A phenylalanine on a loop of the target meets side chains from two different helices of our starting binder, so let us take our bearings there. The target is a bacterial lipocalin-like domain-containing protein, and the binder is a 69-residue minibinder. Every structure here, and every gain, loss or tie, is a computational estimate rather than a measurement.

Here is the target: MAPMKETSTTPVQIIMADDIPVAHTPQGGYGTSFPPLILDTCTEPLVAGAPDLRGIWKTISATRGGETVAPDDRLMSYTERIEQCGNRIVDCGGGTIADARADGTAENGVSDVSVFDYKTPINVRASYEDGAFVLRPVGLEAFEVVRTLDADGHMVWTRPDMGGIRVVLERVSEPQ

And here is the starting binder: SRSKRILKEVFEVLWEAPDDISAKELARKLIKVFRSYGVSDEQIKQYLKFLAANVLNDKLDRLDGEKIL

The predicted pose of the binder on its target:
Amino acid sequence: MAPMKETSTTPVQIIMADDIPVAHTPQGGYGTSFPPLILDTCTEPLVAGAPDLRGIWKTISATRGGETVAPDDRLMSYTERIEQCGNRIVDCGGGTIADARADGTAENGVSDVSVFDYKTPINVRASYEDGAFVLRPVGLEAFEVVRTLDADGHMVWTRPDMGGIRVVLERVSEPQ
Amino acid sequence: SRSKRILKEVFEVLWEAPDDISAKELARKLIKVFRSYGVSDEQIKQYLKFLAANVLNDKLDRLDGEKIL
């Protein structure tokens, strides 16, 4: 067996989600490559009741209005990266950074810009509900975007009761 | 709830609109729905952009966020 070499003890540095500044979408969006990780130094355990959605995710199938989309539908090239720490969640997709605490409040929700134009302000509450990650726009809370982890380990992105979009994504790596 | 009624009317507009509706006409119809519930023009801009970003509907994709309001 290899001899044990005494290593210097690195000080345990506990970085809580609250110690990390809120990340915002850069002017014009972050482009085509994910930005550097936001929460990689955070050691707070994932809050109880949250689905473990950490990863880089790629669409493997999607429906619009109940119909499977064509392979060239832009949903089929969609990817996102999710980081989580404590109740903090950072969801990078479509050139935007959605950074929030999932505590259901507006003040700790996403306060950033629309992926549509990277300029129009958006305010969105984030929560974990019944094993799902849920986004609700402030003032239009019946609209919701829901992300769950299914039994096969796929993320399912839906908008319940509004008919239309259902996206199934596979985890292709840990966040990086 | 008020937000659920708003969204129902929004989706009725989206489903009933012709496939070739202009972005201007679609925006006009959607703004009318929001205004009928007293939503401010500034909030309407946010809601239209949130819907376009999260619904990923071809009709919504034609909306020009800078010119909607």
């Amino acid at each position: 067996m290899a001899p044990m070499k005494e290593t210097s003890t690195t000080p345990v540095q506990i970085i809580m989600a609250d110690d990390i500044p809120v990340a915002h979408t850069p002017q014009g969006g972050y482009g085509t490559s994910f930005p550097p990780l936001i929460l990689d130094t955070c050691t707070e355990p994932l809050v109880a009741g949250a689905p473990d959605l950490r990863g880089i995710w790629k669409t493997i199938s999607a429906t619009r209005g109940g119909e499977t989309v064509a392979p060239d539908d832009r949903l089929m090239s969609y990817t996102e990266r999710i980081e989580q720490c404590g109740n903090r969640i950072v969801d990078c997709g479509g050139g935007t950074i959605a950074d929030a605490r999932a505590d259901g409040t507006a003040e700790n929700g996403v306060s950033d810009v629309s992926v549509f134009d990277y300029k129009t302000p958006i305010n969105v509450r984030a929560s974990y509900e019944d094993g799902a990650f849920v986004l609700r726009p402030v003032g239009l809370e019946a609209f919701e975007v829901v992300r769950t982890l299914d039994a096969d380990g796929h993320m399912v992105w839906t908008r319940p009761d509004m008919g239309g979009i259902r996206v199934v994504l596979e985890r292709v790596s840990e966040p990086q | 709830s008020r937000s659920k009624r708003i969204l129902k009317e929004v989706f009725e507009v989206l489903w009933e609109a012709p496939d070739d509706i202009s972005a201007k006409e679609l925006a006009r119809k959607l703004i009318k729905v929001f205004r009928s519930y007293g939503v401010s023009d500034e909030q309407i801009k946010q809601y239209l952009k949130f819907l376009a970003a999260n619904v990923l509907n071809d009709k919504l994709d034609r909306l020009d966020g800078e010119k909607i309001l």

That phenylalanine is the target's Phe143. Mutations always belong to the binder, and each design is made from the running best and compared with it.

We begin with Y47H, in helix 3. The binder's Tyr47 lies against the target's Gly139 and Leu140 and hydrogen-bonds to the backbone of Val138 and Gly139. Note that Y47H is expected to strengthen the complex greatly, so we carry it forward. Histidine keeps the packing without those hydrogen bonds, and the binder's Leu51 now reaches target Leu140. Perhaps the smaller ring lets the helix settle closer.

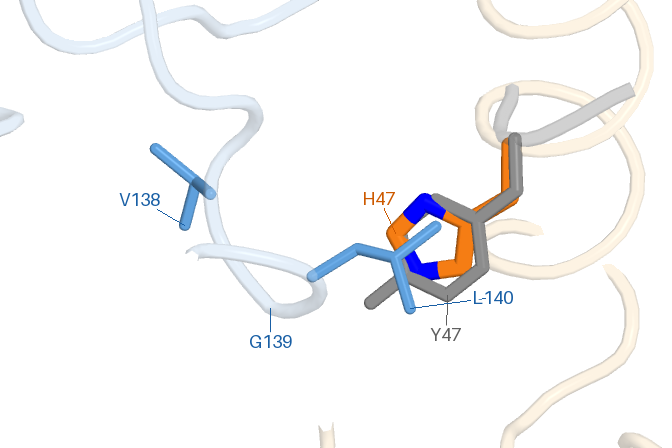
Y47H beside Val138, Gly139 and Leu140, with the old side chain gray, the new one orange and target residues blue. In every panel, a dashed line is a polar contact in that particular model; the text counts only contacts that most of the models share.

Next come I6L, A52G and L63Y. Ile6 rests on target Leu140 and Ala52 on target Phe116, which the binder's Leu63 only grazes. With these mutations, the modelled association seems to deteriorate sharply. No reliable bound arrangement emerges. Glycine may destabilize helix 3, but we cannot separate the three effects.

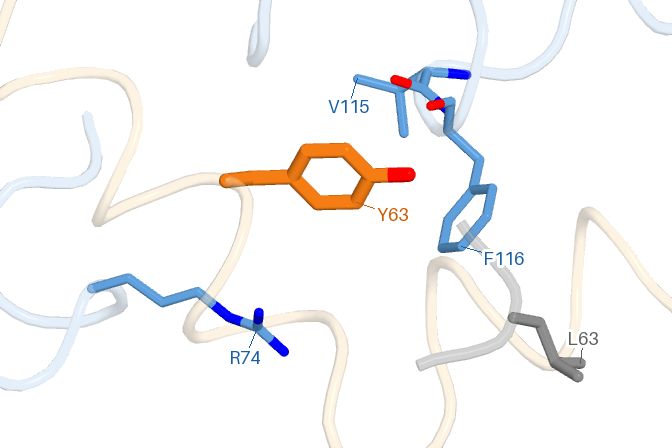
L63Y, laid onto the earlier design's pose, near target Arg74, Val115 and Phe116.

Now take K49N, F50L and D64E. Lys49 forms a salt bridge with target Asp117, Phe50 sits among target Val124, Pro137, Phe143 and Val145, and Asp64 touches target Phe116. Predicted binding improves, and all three enter the running best. Asn49 hydrogen-bonds to target Thr120, Leu50 meets target Ile122 and Pro137, and Glu64 stays on Phe116. The credit belongs to the set.

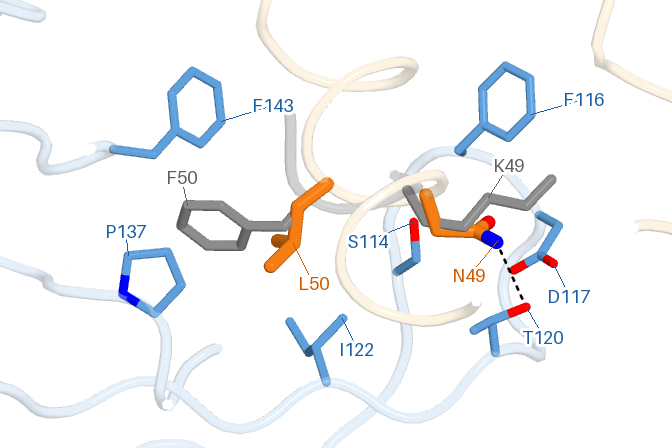
K49N and F50L with target Asp117, Thr120, Ile122, Pro137 and Phe143.

What about A53R? Ala53, in helix 3, lies against target Phe116. Computed affinity stands far below that of the running best. Arginine touches target Val115 as well as Phe116, so the contacts alone do not explain the drop. A long, charged side chain may be hard to accommodate so near that loop.

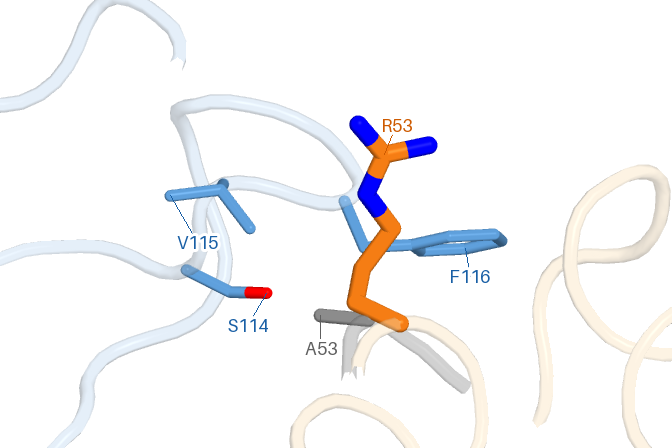
A53R beside target Ser114, Val115 and Phe116.

H47V replaces the histidine that rests on target Gly139 and Leu140. The binder's predicted hold loosens markedly, and it can no longer be placed with confidence. Valine is short and branches near the backbone, so it may suit the helix poorly and lack the ring's reach.

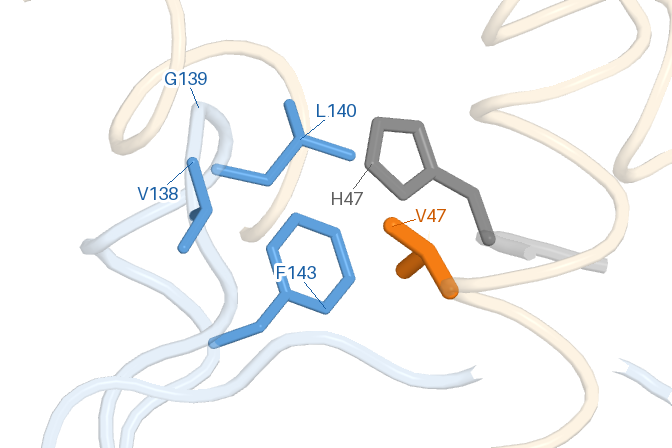
H47V with target Val138, Gly139, Leu140 and Phe143.

Consider K4E, N49T and A53K together. Lys4 brushes target Ala142 and Asp161, Asn49 hydrogen-bonds to target Thr120, and Ala53 meets target Phe116. With this combination, affinity is expected to decrease steeply. Lys53 bonds to the backbone of Phe116, but the binder shifts, Thr49 makes no hydrogen bond, and the binder's Asn54 loses target Phe143 and Arg159. Bulk at position 53 is one possible cause.

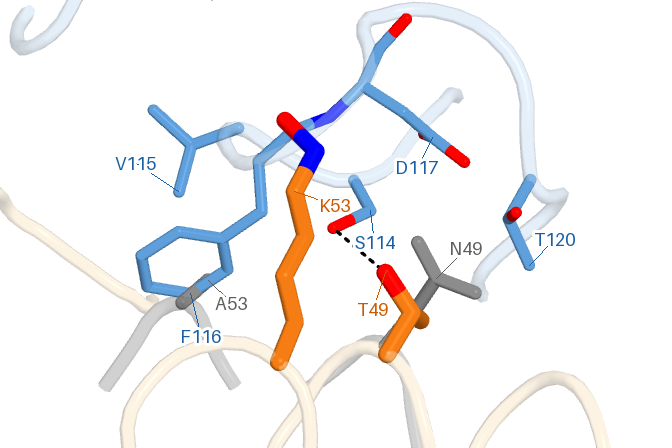
N49T and A53K near target Ser114, Phe116 and Thr120.

Q43L, A53F and N54D all fall in helix 3. Gln43 skims target Val138 and Gly139, Ala53 touches target Phe116, and Asn54 lies on target Phe143 while hydrogen-bonding to Arg159. This trio is expected to weaken the complex severely. Without a dependable structure, we can only suspect crowding at 53 or the cost of burying a charge at 54.

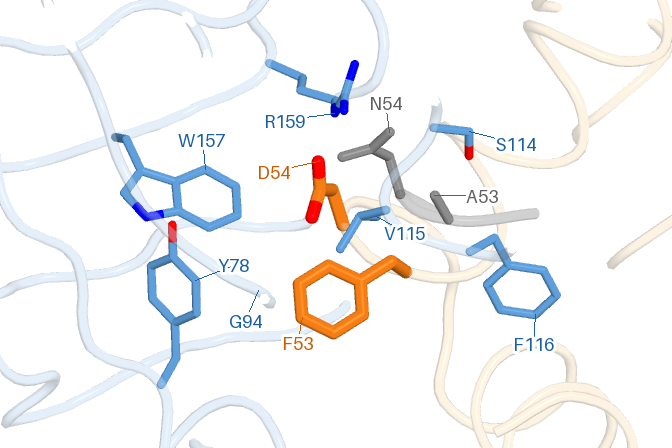
N54D and A53F among target Val115, Phe116, Trp157 and Arg159.

With H47T we return to the histidine against target Gly139 and Leu140. The computed association seems to deteriorate badly, leaving the binder's placement uncertain. Threonine is shaped like valine but carries a hydroxyl, which suggests that polarity alone cannot stand in for the histidine ring.

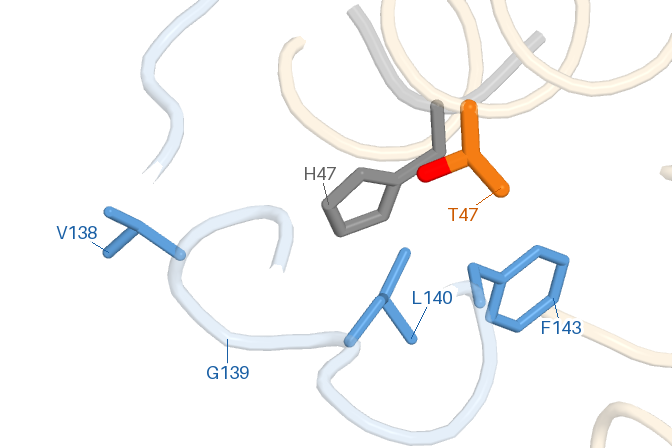
H47T with target Val138, Gly139, Leu140 and Phe143.

Another design combines K4M, N49W and V55Q. Lys4 lightly touches target Ala142 and Asp161, Asn49 meets target Ser114 and Thr120, and Val55 leans on target Phe143. Predicted binding worsens greatly, with no convincing complex to inspect. Tryptophan may be too bulky, or glutamine too polar for its aromatic neighbour.

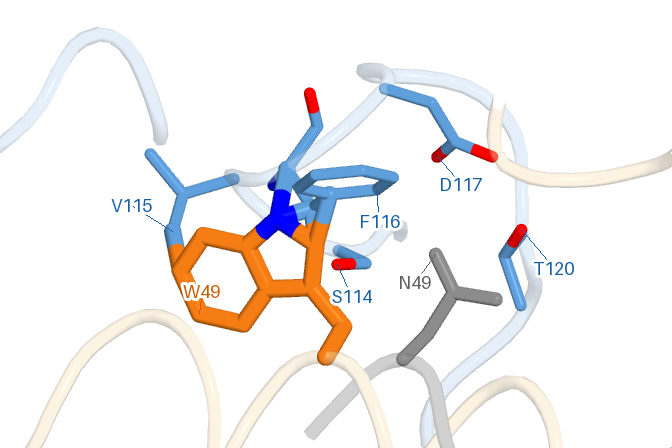
N49W beside target Ser114, Phe116, Asp117 and Thr120.

Now for L50V, L56K and D61E. Leu50 touches target Ile122 and Pro137, Leu56 lies against target Arg64, Arg74 and Leu75, and Asp61 forms a salt bridge with that same Arg74. Modelled affinity stands below that of the running best. Val50 meets target Pro137 and Phe143, Lys56 brings positive charge close to both arginines, and Glu61 has no lasting partner. Repulsion and the lost bridge plausibly contribute.

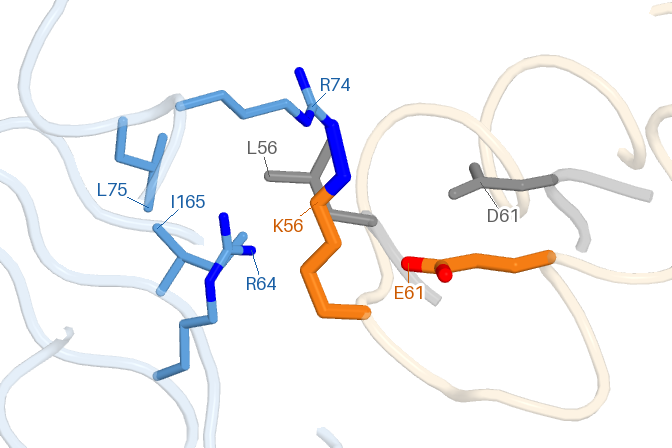
L56K and D61E with target Arg64, Arg74, Leu75 and Ile165.

L7Y takes us to helix 1, where Leu7 nestles among target Leu140, Ala142, Phe143 and Met162. The computed hold loosens drastically, and no trustworthy placement is found. This nonpolar patch probably has little room for a larger ring tipped with a hydroxyl.

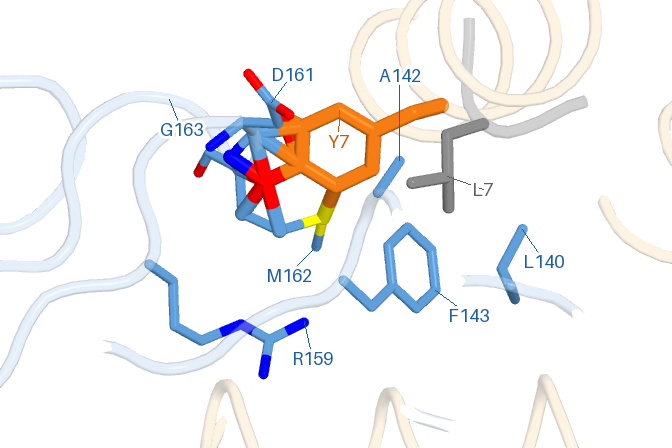
L7Y among target Leu140, Ala142, Phe143 and Met162.

A53N again changes the alanine against target Phe116. In that event, predicted affinity decreases. Asparagine touches target Val115 instead. The loss is milder than with arginine, which fits the idea that space is limited here.

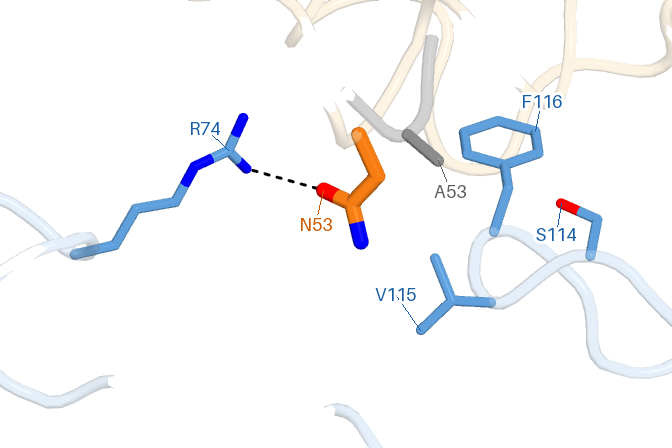
A53N near target Arg74, Ser114, Val115 and Phe116.

Take N49K, A52V and L56M. Asn49 meets target Ser114 and Thr120, Ala52 touches target Phe116, and Leu56 rests on target Arg64, Arg74 and Leu75. Note that these mutations are expected to strengthen the complex, and they give us a new running best. The restored Lys49 pairs with target Asp117 and hydrogen-bonds to Thr120. Val52 stays on Phe116, now joined by the binder's Leu69, while Met56 extends its packing to target Ile165. Charge pairing and fuller packing may both help.

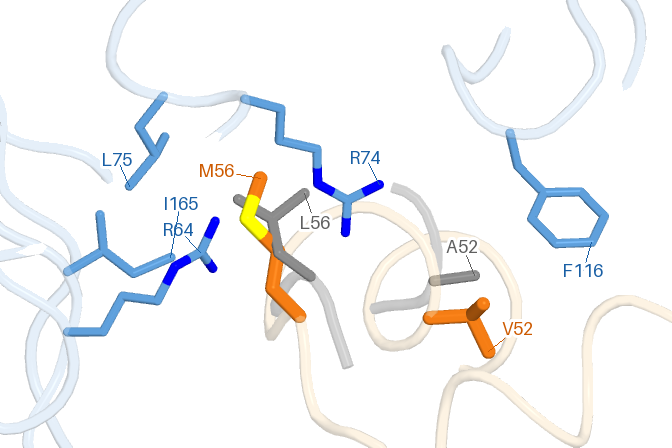
L56M and A52V with target Arg64, Arg74, Leu75, Phe116 and Ile165.

From there we try K4R, W15F and L50F. Lys4 touches target Ala142, Trp15 has no persistent target contact, and Leu50 sits on target Pro137 and Phe143. The modelled association seems to deteriorate considerably. Phe50 adds target Val124, but the binder's Met56 loses target Arg64 and Arg74. A local gain may come at the expense of packing elsewhere.

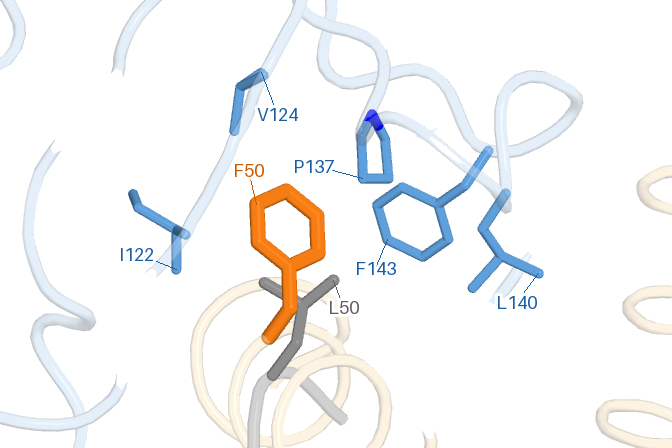
L50F among target Val124, Pro137 and Phe143.

Next are F34Y, Q46L and V55M. Phe34 grazes target Leu140, Gln46 meets target Thr120, and Val55 lies on target Phe143 and Met162. Computed binding worsens sharply. Tyr34 has no stable target contact, Leu46 turns to Leu140, and Met55 trades Phe143 for target Ile165 and a backbone hydrogen bond to Arg64. The binder's Ser3 and Leu7 both leave Leu140, so helix 1 may be less well seated.

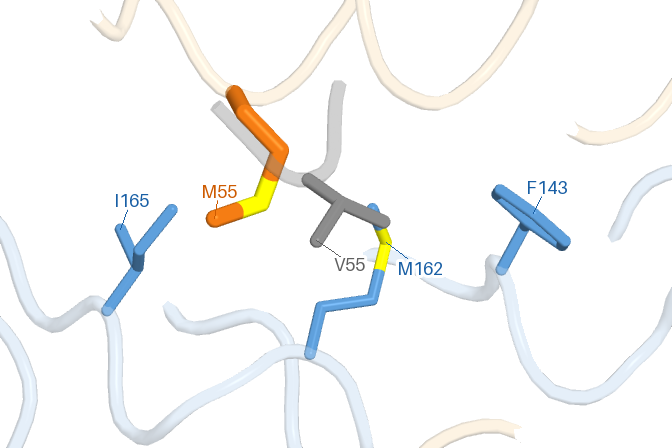
V55M beside target Phe143, Met162 and Ile165.

Now combine L50F, M56F and E64R. Leu50 touches target Pro137 and Phe143, Met56 spans target Arg64, Arg74, Leu75 and Ile165, and Glu64 meets target Phe116. Predicted affinity stands about level with that of the running best, which we keep. Phe50 and the binder's new Arg64 retain their predecessors' partners, while Phe56 also reaches target Trp157. Gains and losses may be cancelling.

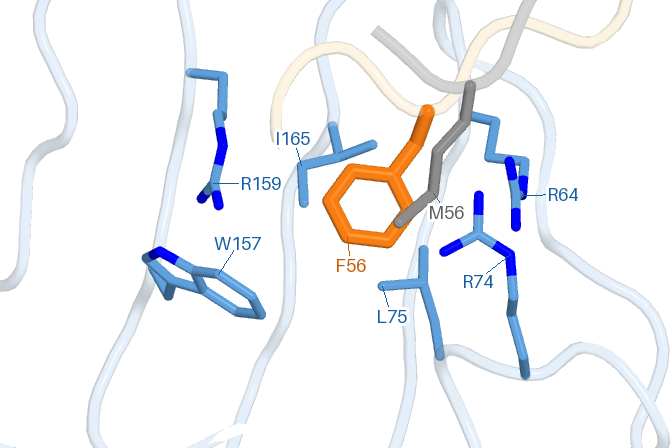
M56F with target Arg64, Arg74, Leu75, Trp157 and Ile165.

L51Y changes a helix 3 leucine that leans on target Phe143. The modelled hold loosens greatly. Tyrosine keeps that contact, but the binder moves: its Lys4, Phe11 and Lys49 lose target Ala142, Met162 and Phe116, respectively. The larger ring probably pushes it out of position.

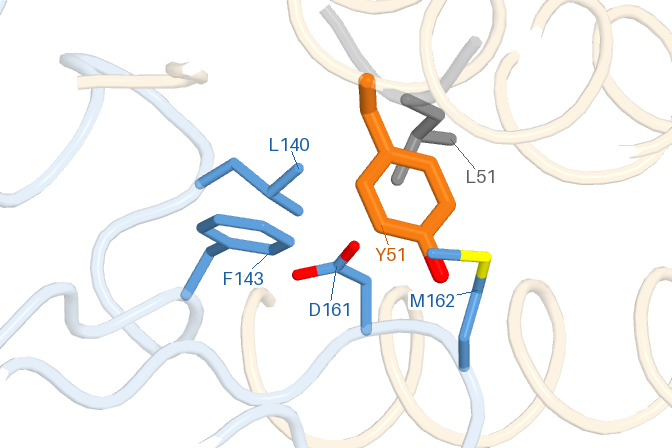
L51Y near target Leu140, Phe143, Asp161 and Met162.

And L50F alone, replacing the leucine on target Pro137 and Phe143? Affinity is expected to decrease substantially, and the bound arrangement becomes uncertain. Leucine appears to fit this background better. Still, phenylalanine is accommodated in other designs, so its cost probably depends on the surrounding sequence.

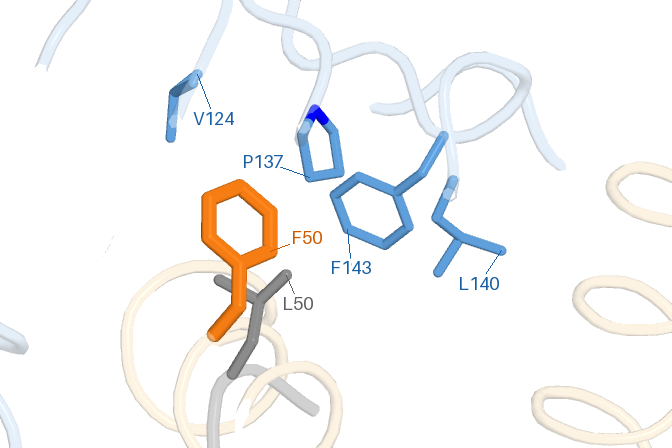
L50F with target Val124, Pro137, Leu140 and Phe143.

The best design overall is therefore the one made with N49K, A52V and L56M. It differs from the start by Y47H, F50L, A52V, L56M and D64E, with position 49 back at lysine. Its interface is modelled with confidence, and its predicted binding is far better than that of the start.

Here is its sequence: SRSKRILKEVFEVLWEAPDDISAKELARKLIKVFRSYGVSDEQIKQHLKLLVANVMNDKLDRLEGEKIL

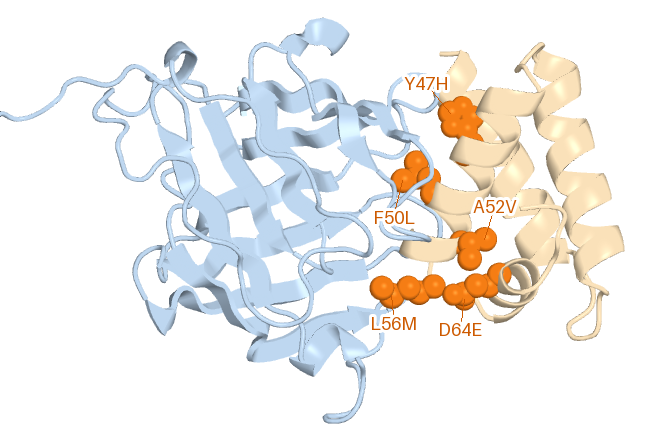
The whole final complex, with the target pale blue, the binder pale orange and the side chains that differ from the start as orange spheres.

So what does this target want? The predictions favor moderately sized aliphatic side chains around its Phe143, supplied by the binder's Leu7, Leu50, Leu51 and Val55, with Asn54 alongside. Against the target's Gly139 and Leu140, they prefer histidine at binder position 47 to tyrosine, valine or threonine. Beside its Phe116 they favor a small alanine at 53. They also favor, as a group, valine at 52, lysine at 49 to pair with target Asp117, and methionine at 56 against the target's arginines and Ile165.

They argue against tyrosine at binder positions 7 and 51, larger side chains at 53, and phenylalanine introduced alone at 50. Less certainly, since it comes with other mutations, they also disfavor a positive charge at 56, where it faces the target's Arg64 and Arg74.